Designing a minibinder for lactam utilization protein LamB

The target is the lactam utilization protein LamB from leotiomyceta fungi, possibly a single domain of it.

Target sequence: MAGPIKHKALINVDMGEGYGNWVIGPDNDLLPLIDHANIACGFHASDPLIMMETVRNCIKHGVKIGAHPGLPDLQGFGRREMKLSADELTAITVYQVGALKGFLDREGVALHHVKPHGMLYGMCCRDYETAKAVFLGIPRGVPVFGLAGTCMEQAAKDLEMEFIAEFYADVKYDADGRVVVERKKGGWKTEDVRSRVMQQLETSSGIYFLNANNCLSPAAMLKKKEFAKP

Starting minibinder sequence: GEEEERIYVVNINLVFDEDGNLKAIEPPSLIPENDEAFEISYELALQIYEKLLERSKDERIRAAIEANIRRLKRVRREYRASQ

In silico complex, binder last:
């Protein structure tokens, strides 16, 4: 067998997903651990000040910065399906990515990638025209993070965009790194990540989630933002 | 480039208890379609845990990562023994 493809993993997390005085996620604990941040762009989460602060924190830690555009659904954290026209999908992507790029340009830092958030990500996986419309809003030369074997990969290919495959804990992958959507037969049942997390939580008193990927804990939701001194 | 290298980006979840102690890291799942896919998944998961261990200074986080590495190695041994 010829020398196999080397597989290299890089770590990304969603960040800047607070709003106003609300802090969501343990961004400061994650920054030393990761390669890439997906910064919320103000639709599903974030606001201008949080966005600016998150960009500065990523730069301080040498973390590469991508845009994390979502559906215009602050109340639902971008996790509820919405029907948008192709032009609307392109426009909200341009708008959100452009907002983040404004902060990046002020710092002299390149936009590393784009990763759609939540339901928008899922919509891009299952619907080619949705993926194409969203990806048309991404600046030329900027790669997209997505799931191999889905409409995202095909749309990126057709638009001649760099596509960087994402590896998710709760999905199956074949040897080429593509998602296998069929249920596992025999042996281990494929339970979603939620079931495994709930089992772990049952072994601890007063268990909370702190999750950089939009899993909110009651403690994190109740904390006020701490002001940093200059 | 010249040597074929396929880069994956991996999203992780850190799970904390009520006292703020790290309880779990939700790793890449090892749900193989075949033996080759299993080994790739294992390689990626191990790389991620090793990076996290190398980068973490917090003893609680380090202990959780080490526990997950041991679990990952146990799952691989069990998978191979079932072949």
């Amino acid at each position: 067998m010829a020398g196999p493809i080397k597989h290299k993993a890089l770590i990304n997390v969603d960040m800047g997903e607070g709003y106003g005085n609300w802090v969501i996620g343990p961004d400061n604990d994650l920054l030393p651990l990761i390669d890439h941040a997906n910064i919320a762009c103000g639709f599903h989460a974030s606001d201008p000040l949080i966005m600016m602060e998150t960009v500065r924190n990523c730069i301080k830690h040498g973390v590469k910065i991508g845009a994390h555009p979502g559906l215009p659904d602050l109340q639902g954290f971008g996790r509820r399906e919405m029907k948008l026209s192709a032009d609307e999908l392109t426009a909200i992507t341009v708008y959100q990515v452009g907002a983040l790029k404004g902060f990046l340009d002020r710092e002299g830092v390149a936009l590393h990638h784009v990763k759609p958030h939540g339901m928008l990500y899922g919509m891009c996986c299952r619907d080619y025209e949705t993926a194409k419309a969203v990806f048309l809003g991404i600046p030329r030369g900027v790669p997209v993070f997505g799931l191999a074997g889905t409409c995202m990969e095909q749309a990126a290919k057709d638009l001649e965009m760099e596509f960087i495959a994402e590896f998710y804990a709760d999905v199956k992958y074949d040897a080429d790194g593509r998602v296998v959507v069929e249920r596992k037969k025999g042996g281990w049942k494929t339970e979603d990540v939620r079931s495994r997390v709930m089992q772990q939580l049952e072994t601890s008193s007063g268990i909370y989630f702190l999750n950089a990927n939009n899993c909110l804990s009651p403690a994190a939701m109740l904390k006020k933002k701490e002001f940093a001194k200059p | 480039g010249e040597e074929e290298e396929r880069i994956y980006v991996v999203n992780i979840n850190l799970v904390f208890d009520e006292d703020g102690n790290l309880k779990a890291i939700e790793p890449p799942s090892l749900i193989p379609e075949n033996d080759e896919a299993f080994e790739i998944s294992y390689e990626l998961a191990l790389q991620i845990y090793e990076k996290l261990l190398e980068r973490s200074k917090d003893e609680r986080i380090r202990a959780a990562i080490e526990a997950n590495i041991r679990r990952l190695k146990r799952v691989r041994r069990e998978y191979r023994a079932s072949q």

The site centers on the target strand running from His7 to Asp14, which pairs with the binder's first strand. Around it lie target Phe167 and its following loop, a nonpolar patch at Leu30 and Leu33, and a strand containing Tyr208. All structures and binding effects here are model predictions, so experiments might show something different.

Swaps name binder positions. Each mutant is compared with the baseline, the best design so far.

Mutant 1. If I had to sum up the prediction for V9A+L14F+S29P+D58N in a word, it'd be better. On the binder's second strand, Leu14 touches only target Leu30, whereas the larger Phe14 also reaches Val13, Leu33 and Ile34, plausibly filling that nonpolar patch. Binder Ala9 gives up target Ile164 but keeps its backbone hydrogen bonds. Binder Pro29 stays against target Ala169 without serine's hydrogen bond, and binder Asn58 makes no steady contact. All four carry forward, with the credit shared.

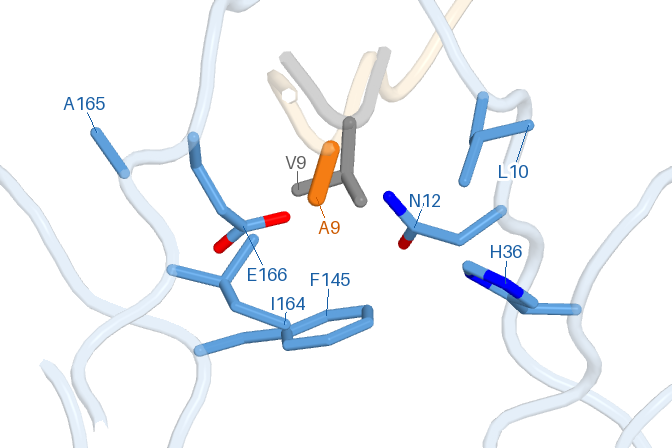
V9A near target Phe145, Ile164 and Glu166, with the old side chain gray, the new one orange and target residues blue. These views use one predicted model apiece and draw its polar contacts as dashes; the discussion ignores those that don't recur across predictions.

Mutant 2. So here's the deal with N11Q+A37S+Q47H: it is predicted to bind the target better. The longer Gln11, on the binder's first strand, leaves target Tyr168 and adds a hydrogen bond to Asp14. In the binder's first helix, Ser37 offers the target Tyr173 backbone a hydroxyl that alanine lacks. Binder His47 loses glutamine's bond to target His7 but packs against Lys8 and Ala9. The new polar contacts may help, and all three swaps stay.

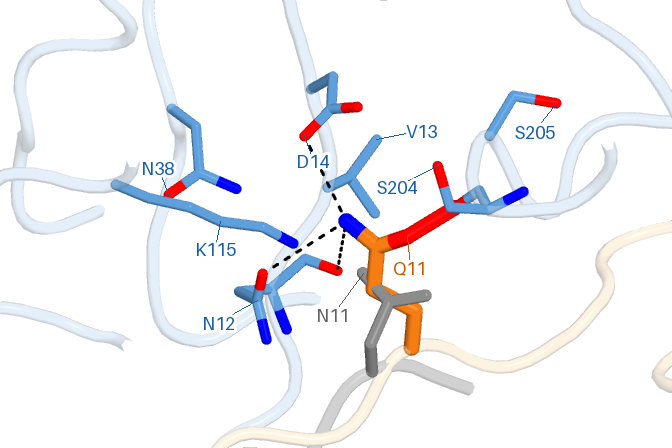
N11Q beside target Asn12, Asp14 and Lys115.

Mutant 3. Next entry: E2S+L52M is expected to bind more tightly than the baseline. Binder position 2 has no steady contact either way, and Met52 in the first helix meets target Ile11 and Leu33 just as leucine does. These contacts don't explain the gain, though the pose shifts and binder Gln11 now bonds to target Lys115. Both swaps join the baseline.

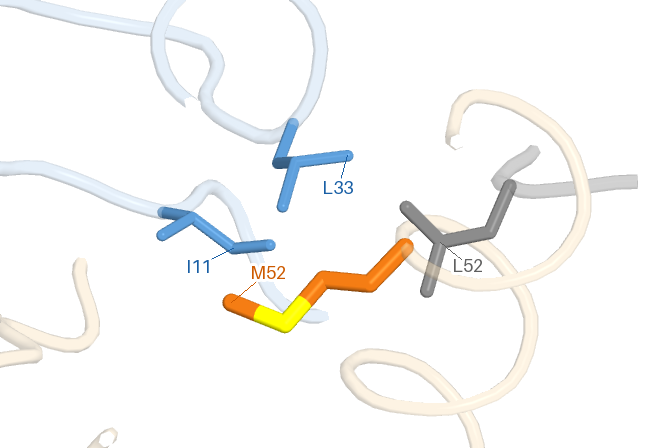
L52M with target Ile11 and Leu33.

Mutant 4. Provided E4L+I12A+I31A is present, the binder's predicted hold loosens sharply. Binder Ile12, just past the first strand, packs against target Ile11 and Val13 and pairs with the Asn12 backbone, while alanine only grazes them. Binder Ala31 keeps target Ala169 but loses Phe167 and Tyr173, and binder Leu4 preserves the backbone bond to target Lys6. Lost packing is a plausible cause, and the baseline stands.

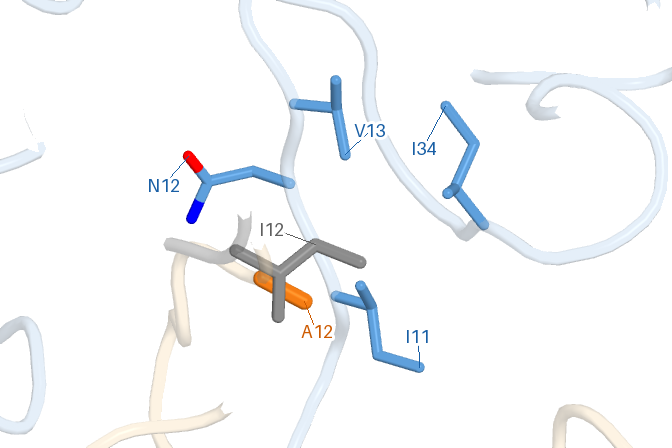
I12A next to target Ile11, Asn12 and Val13.

Mutant 5. Judged against the baseline, I12A+E26Q confers weaker predicted binding. Binder Ala12 makes no steady contact, and on the third strand Gln26 loses glutamate's faint touch on target Tyr208 and Phe209. I12A is common to this loss and the previous one, suggesting that isoleucine's bulk matters here. Neither swap is kept.

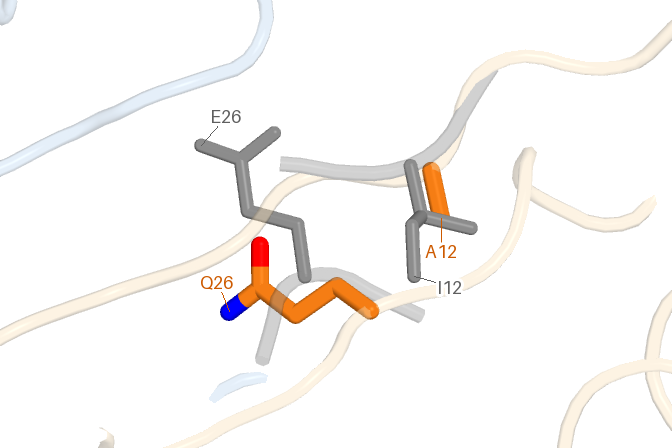
E26Q and I12A, with the old binder laid onto the new pose and no target residue close enough to draw.

Mutant 6. In the presence of K23R+S41Y+S82A, modelled binding appears greatly diminished. Yet binder Arg23 gains a salt bridge to target Asp176, and binder Ala82 newly contacts target Arg183. In the first helix, Ser41 rests against target Phe167, whereas Tyr41 meets Ala169 instead. Its ring may be too bulky there, and new contacts in a shifted pose need not mean a better fit. The baseline stays.

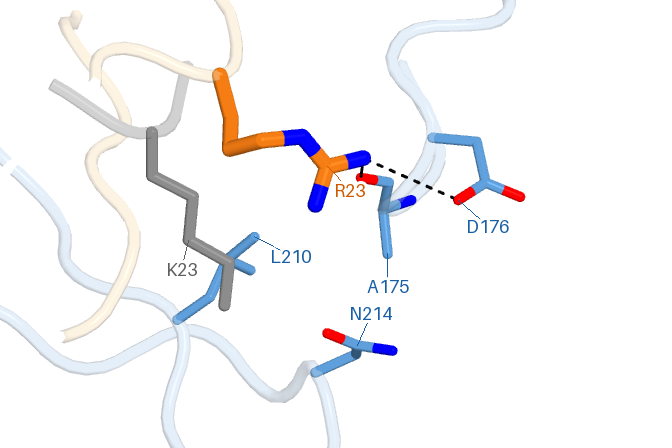
K23R near target Asp176 and Leu210, with the old binder laid onto the new pose.

Mutant 7. My short summary of the prediction for A9I+F14L+E43M+L44A is much worse. No reliable pose emerges, so only the old contacts offer clues. The swaps shrink binder Phe14 on the nonpolar patch and Leu44, which covers target His7, Lys8, Ala9 and Phe167. They also replace binder Glu43, bonded to the target His7 backbone, and enlarge binder Ala9 beside target Phe145. Any could contribute, and none is kept.

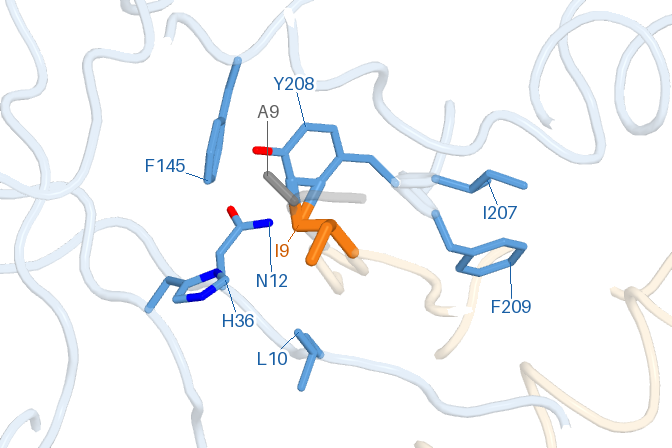
A9I among target Leu10, Asn12 and Phe145.

Mutant 8. Here's the deal with I7D+Y8F+K23V: it is expected to bind worse. Binder Phe8 keeps the strand pairing and packs widely, but lacks the hydroxyl with which Tyr8 bonds to target His7 and the Gly177 backbone. Binder Asp7 puts a charge against nonpolar target Leu10, probably a poorer match than isoleucine. Binder position 23 has no steady contact before or after. The baseline is unchanged.

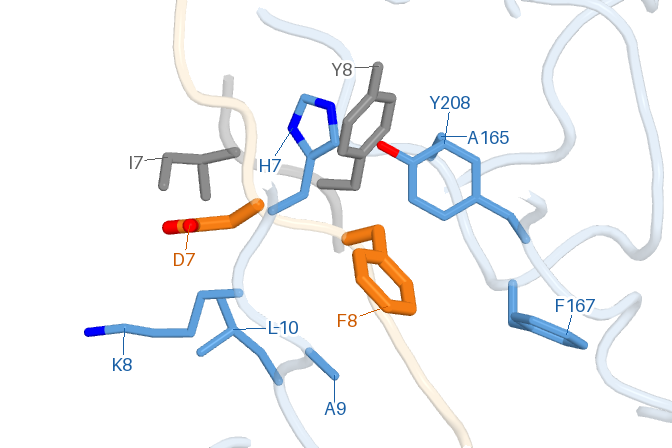
Y8F and I7D with target His7, Leu10 and Phe167.

Mutant 9. For this entry, Q11N+I31L+I48V is computed to bind about as tightly as the baseline. Binder Asn11 loses target Lys115 but bonds to Asn12 as well as Asp14. Binder Leu31 drops target Tyr173, and Val48 in the first helix keeps target Ile11 while losing Ala9. These conservative swaps may be tolerated or may offset one another, and they do not carry forward.

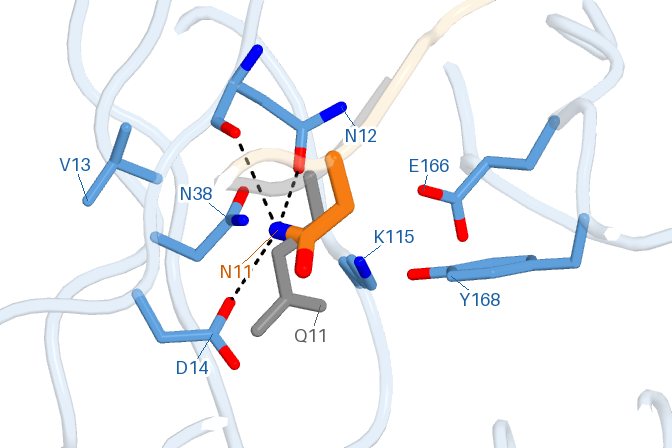
Q11N near target Asn12, Asp14, Lys115 and Tyr168.

Mutant 10. With E3Y+I7V+E43P+M52I in place, the predicted hold loosens greatly. Binder Pro43 loses glutamate's bond to the target His7 backbone, and proline may also distort the first helix. Binder Val7 still meets target Leu10, Ile52 still meets target Ile11 and Leu33, and Tyr3 adds target Pro4 to its Lys6 contact. Proline is the likeliest culprit, though untested alone. All four are dropped.

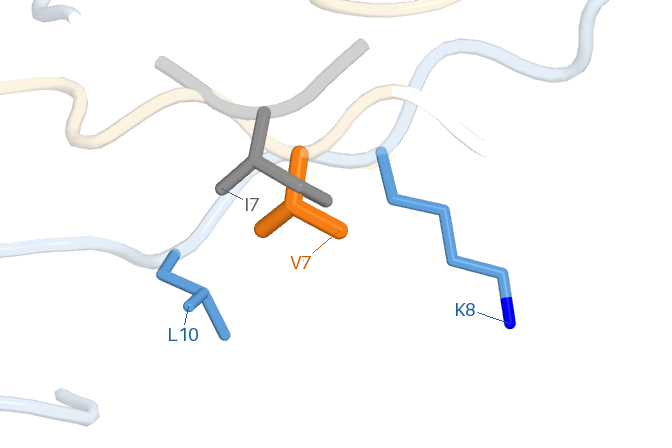
I7V beside target Lys8 and Leu10.

Mutant 11. Judged against the baseline, E3L+E26D reduces predicted binding. Binder Glu3, near the chain's start, lies against target Lys6, whereas leucine merely brushes Pro4. The shorter binder Asp26 loses the light contact with target Tyr208 and Phe209. Losing an acid beside a lysine may matter, but these contacts are thin evidence. Both glutamates stay.

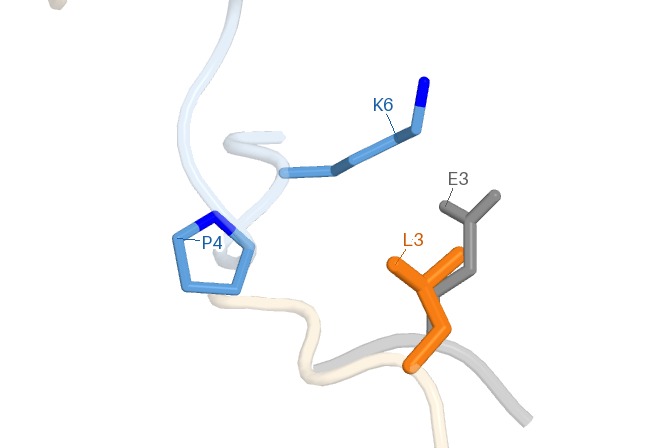
E3L near target Pro4 and Lys6, with the old binder laid onto the new pose.

Mutant 12. In the presence of F14E+L22I+R55E, predicted binding appears far weaker, and the pose cannot be trusted. Glutamate would put a charge where binder Phe14 covers the nonpolar patch. Another would turn binder Arg55's salt bridge with target Asp35 into likely repulsion. L22I also reshapes a contact with target Leu30. Either charge swap could explain the loss, and the baseline stands.

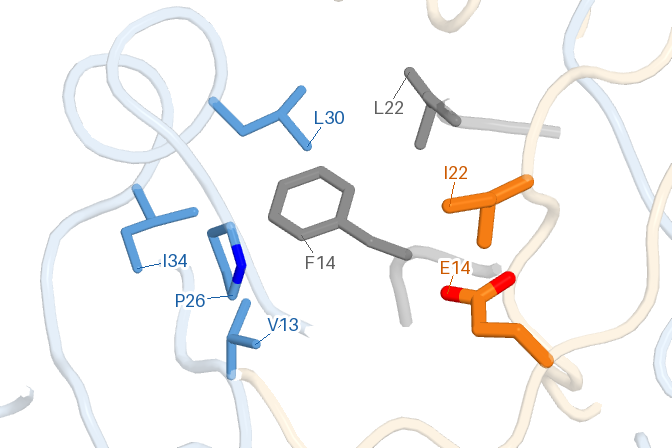
F14E and L22I near target Val13, Pro26, Leu30 and Ile34, with the mutant laid onto the earlier design's pose.

Mutant 13. If I had to put the prediction for I7V+I31A+A45Q in a word, it'd be better. Binder Val7 keeps target Leu10, Ala31 retains only target Ala169, and position 45 makes no steady contact either way. These contacts don't explain the gain, although binder Glu43 picks up a bond to the target His7 side chain as Tyr8 loses its own. All three carry forward, suggesting that I7V and I31A were not the main problems in mutants 10 and 4.

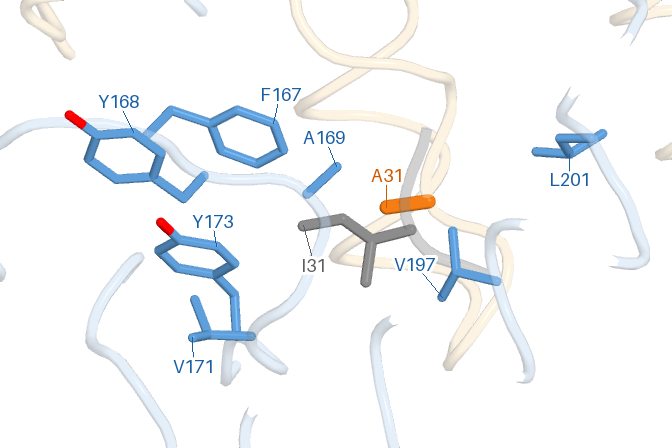
I31A with target Phe167, Ala169 and Tyr173.

Mutant 14. So here's the deal with Q11N+P29S+H47Q: it is predicted to bind far worse. Binder Asn11 again trades target Lys115 for Asn12, and binder Ser29 hardly reaches target Ala169. Binder Gln47 regains the target His7 bond but no longer packs against Ala9. Since Q11N is tolerated in mutant 9, losing proline's rigidity or histidine's ring may matter more. None of these reversions is kept.

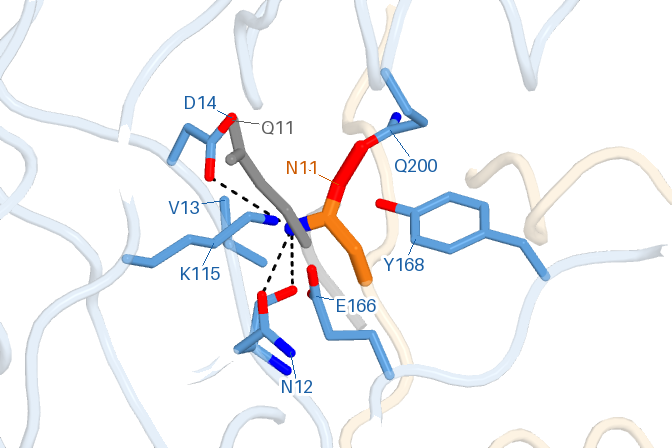
Q11N beside target Asn12, Asp14 and Lys115.

Mutant 15. Entry note: L46V+A64N+R71Y is expected to bind much less tightly than the baseline. In the binder's second helix, Ala64 rests against target Phe209, a contact that polar asparagine loses. Binder Tyr71 gives up arginine's faint contact with target Ser204 to Gly206, and binder position 46 has no steady contact either way. Such small losses explain the drop only partly, and the baseline stays.

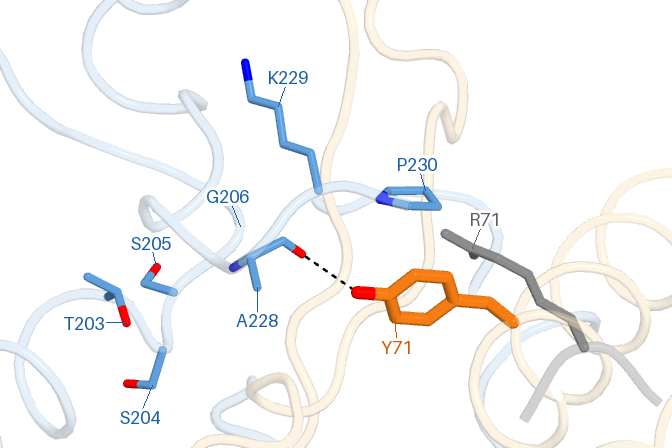
R71Y near target Ser204, Ser205 and Gly206.

The best design overall is mutant 13, which combines the swaps from mutants 1, 2, 3 and 13. It is predicted to bind far better than the start, with a confidently modelled interface.

Final sequence: GSEEERVYAVQINFVFDEDGNLKAIEPPPLAPENDESFEISYELQLHIYEKMLERSKNERIRAAIEANIRRLKRVRREYRASQ

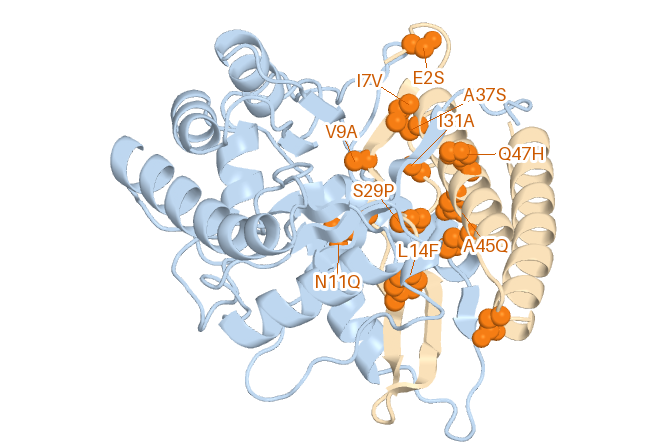
The whole final complex, with the target pale blue, the binder pale orange and side chains that differ from the start as orange spheres.

What does this target want? The predictions favor backbone pairing between binder positions 6 to 12 and the target's Lys6 to Asn12 stretch, joined by a third-strand pairing with target Ile207 and Phe209. On the binder they favor a small nonpolar residue at 7, tyrosine at 8, alanine at 9, an amide at 11 for target Asp14, isoleucine at 12 and phenylalanine at 14 for the nonpolar patch. Farther along, they favor Pro29 against target Ala169, small residues at 37 and 41, Glu43, Leu44 and His47 along the target strand, Met52 against target Leu33, Arg55 for target Asp35 and Ala64 against target Phe209.

They disfavor acids at binder positions 7, 14 and 55, trimming Ile12 or Leu44, a bulky ring at 41 and proline at 43. Because every mutant combines swaps, each of these preferences remains an inference.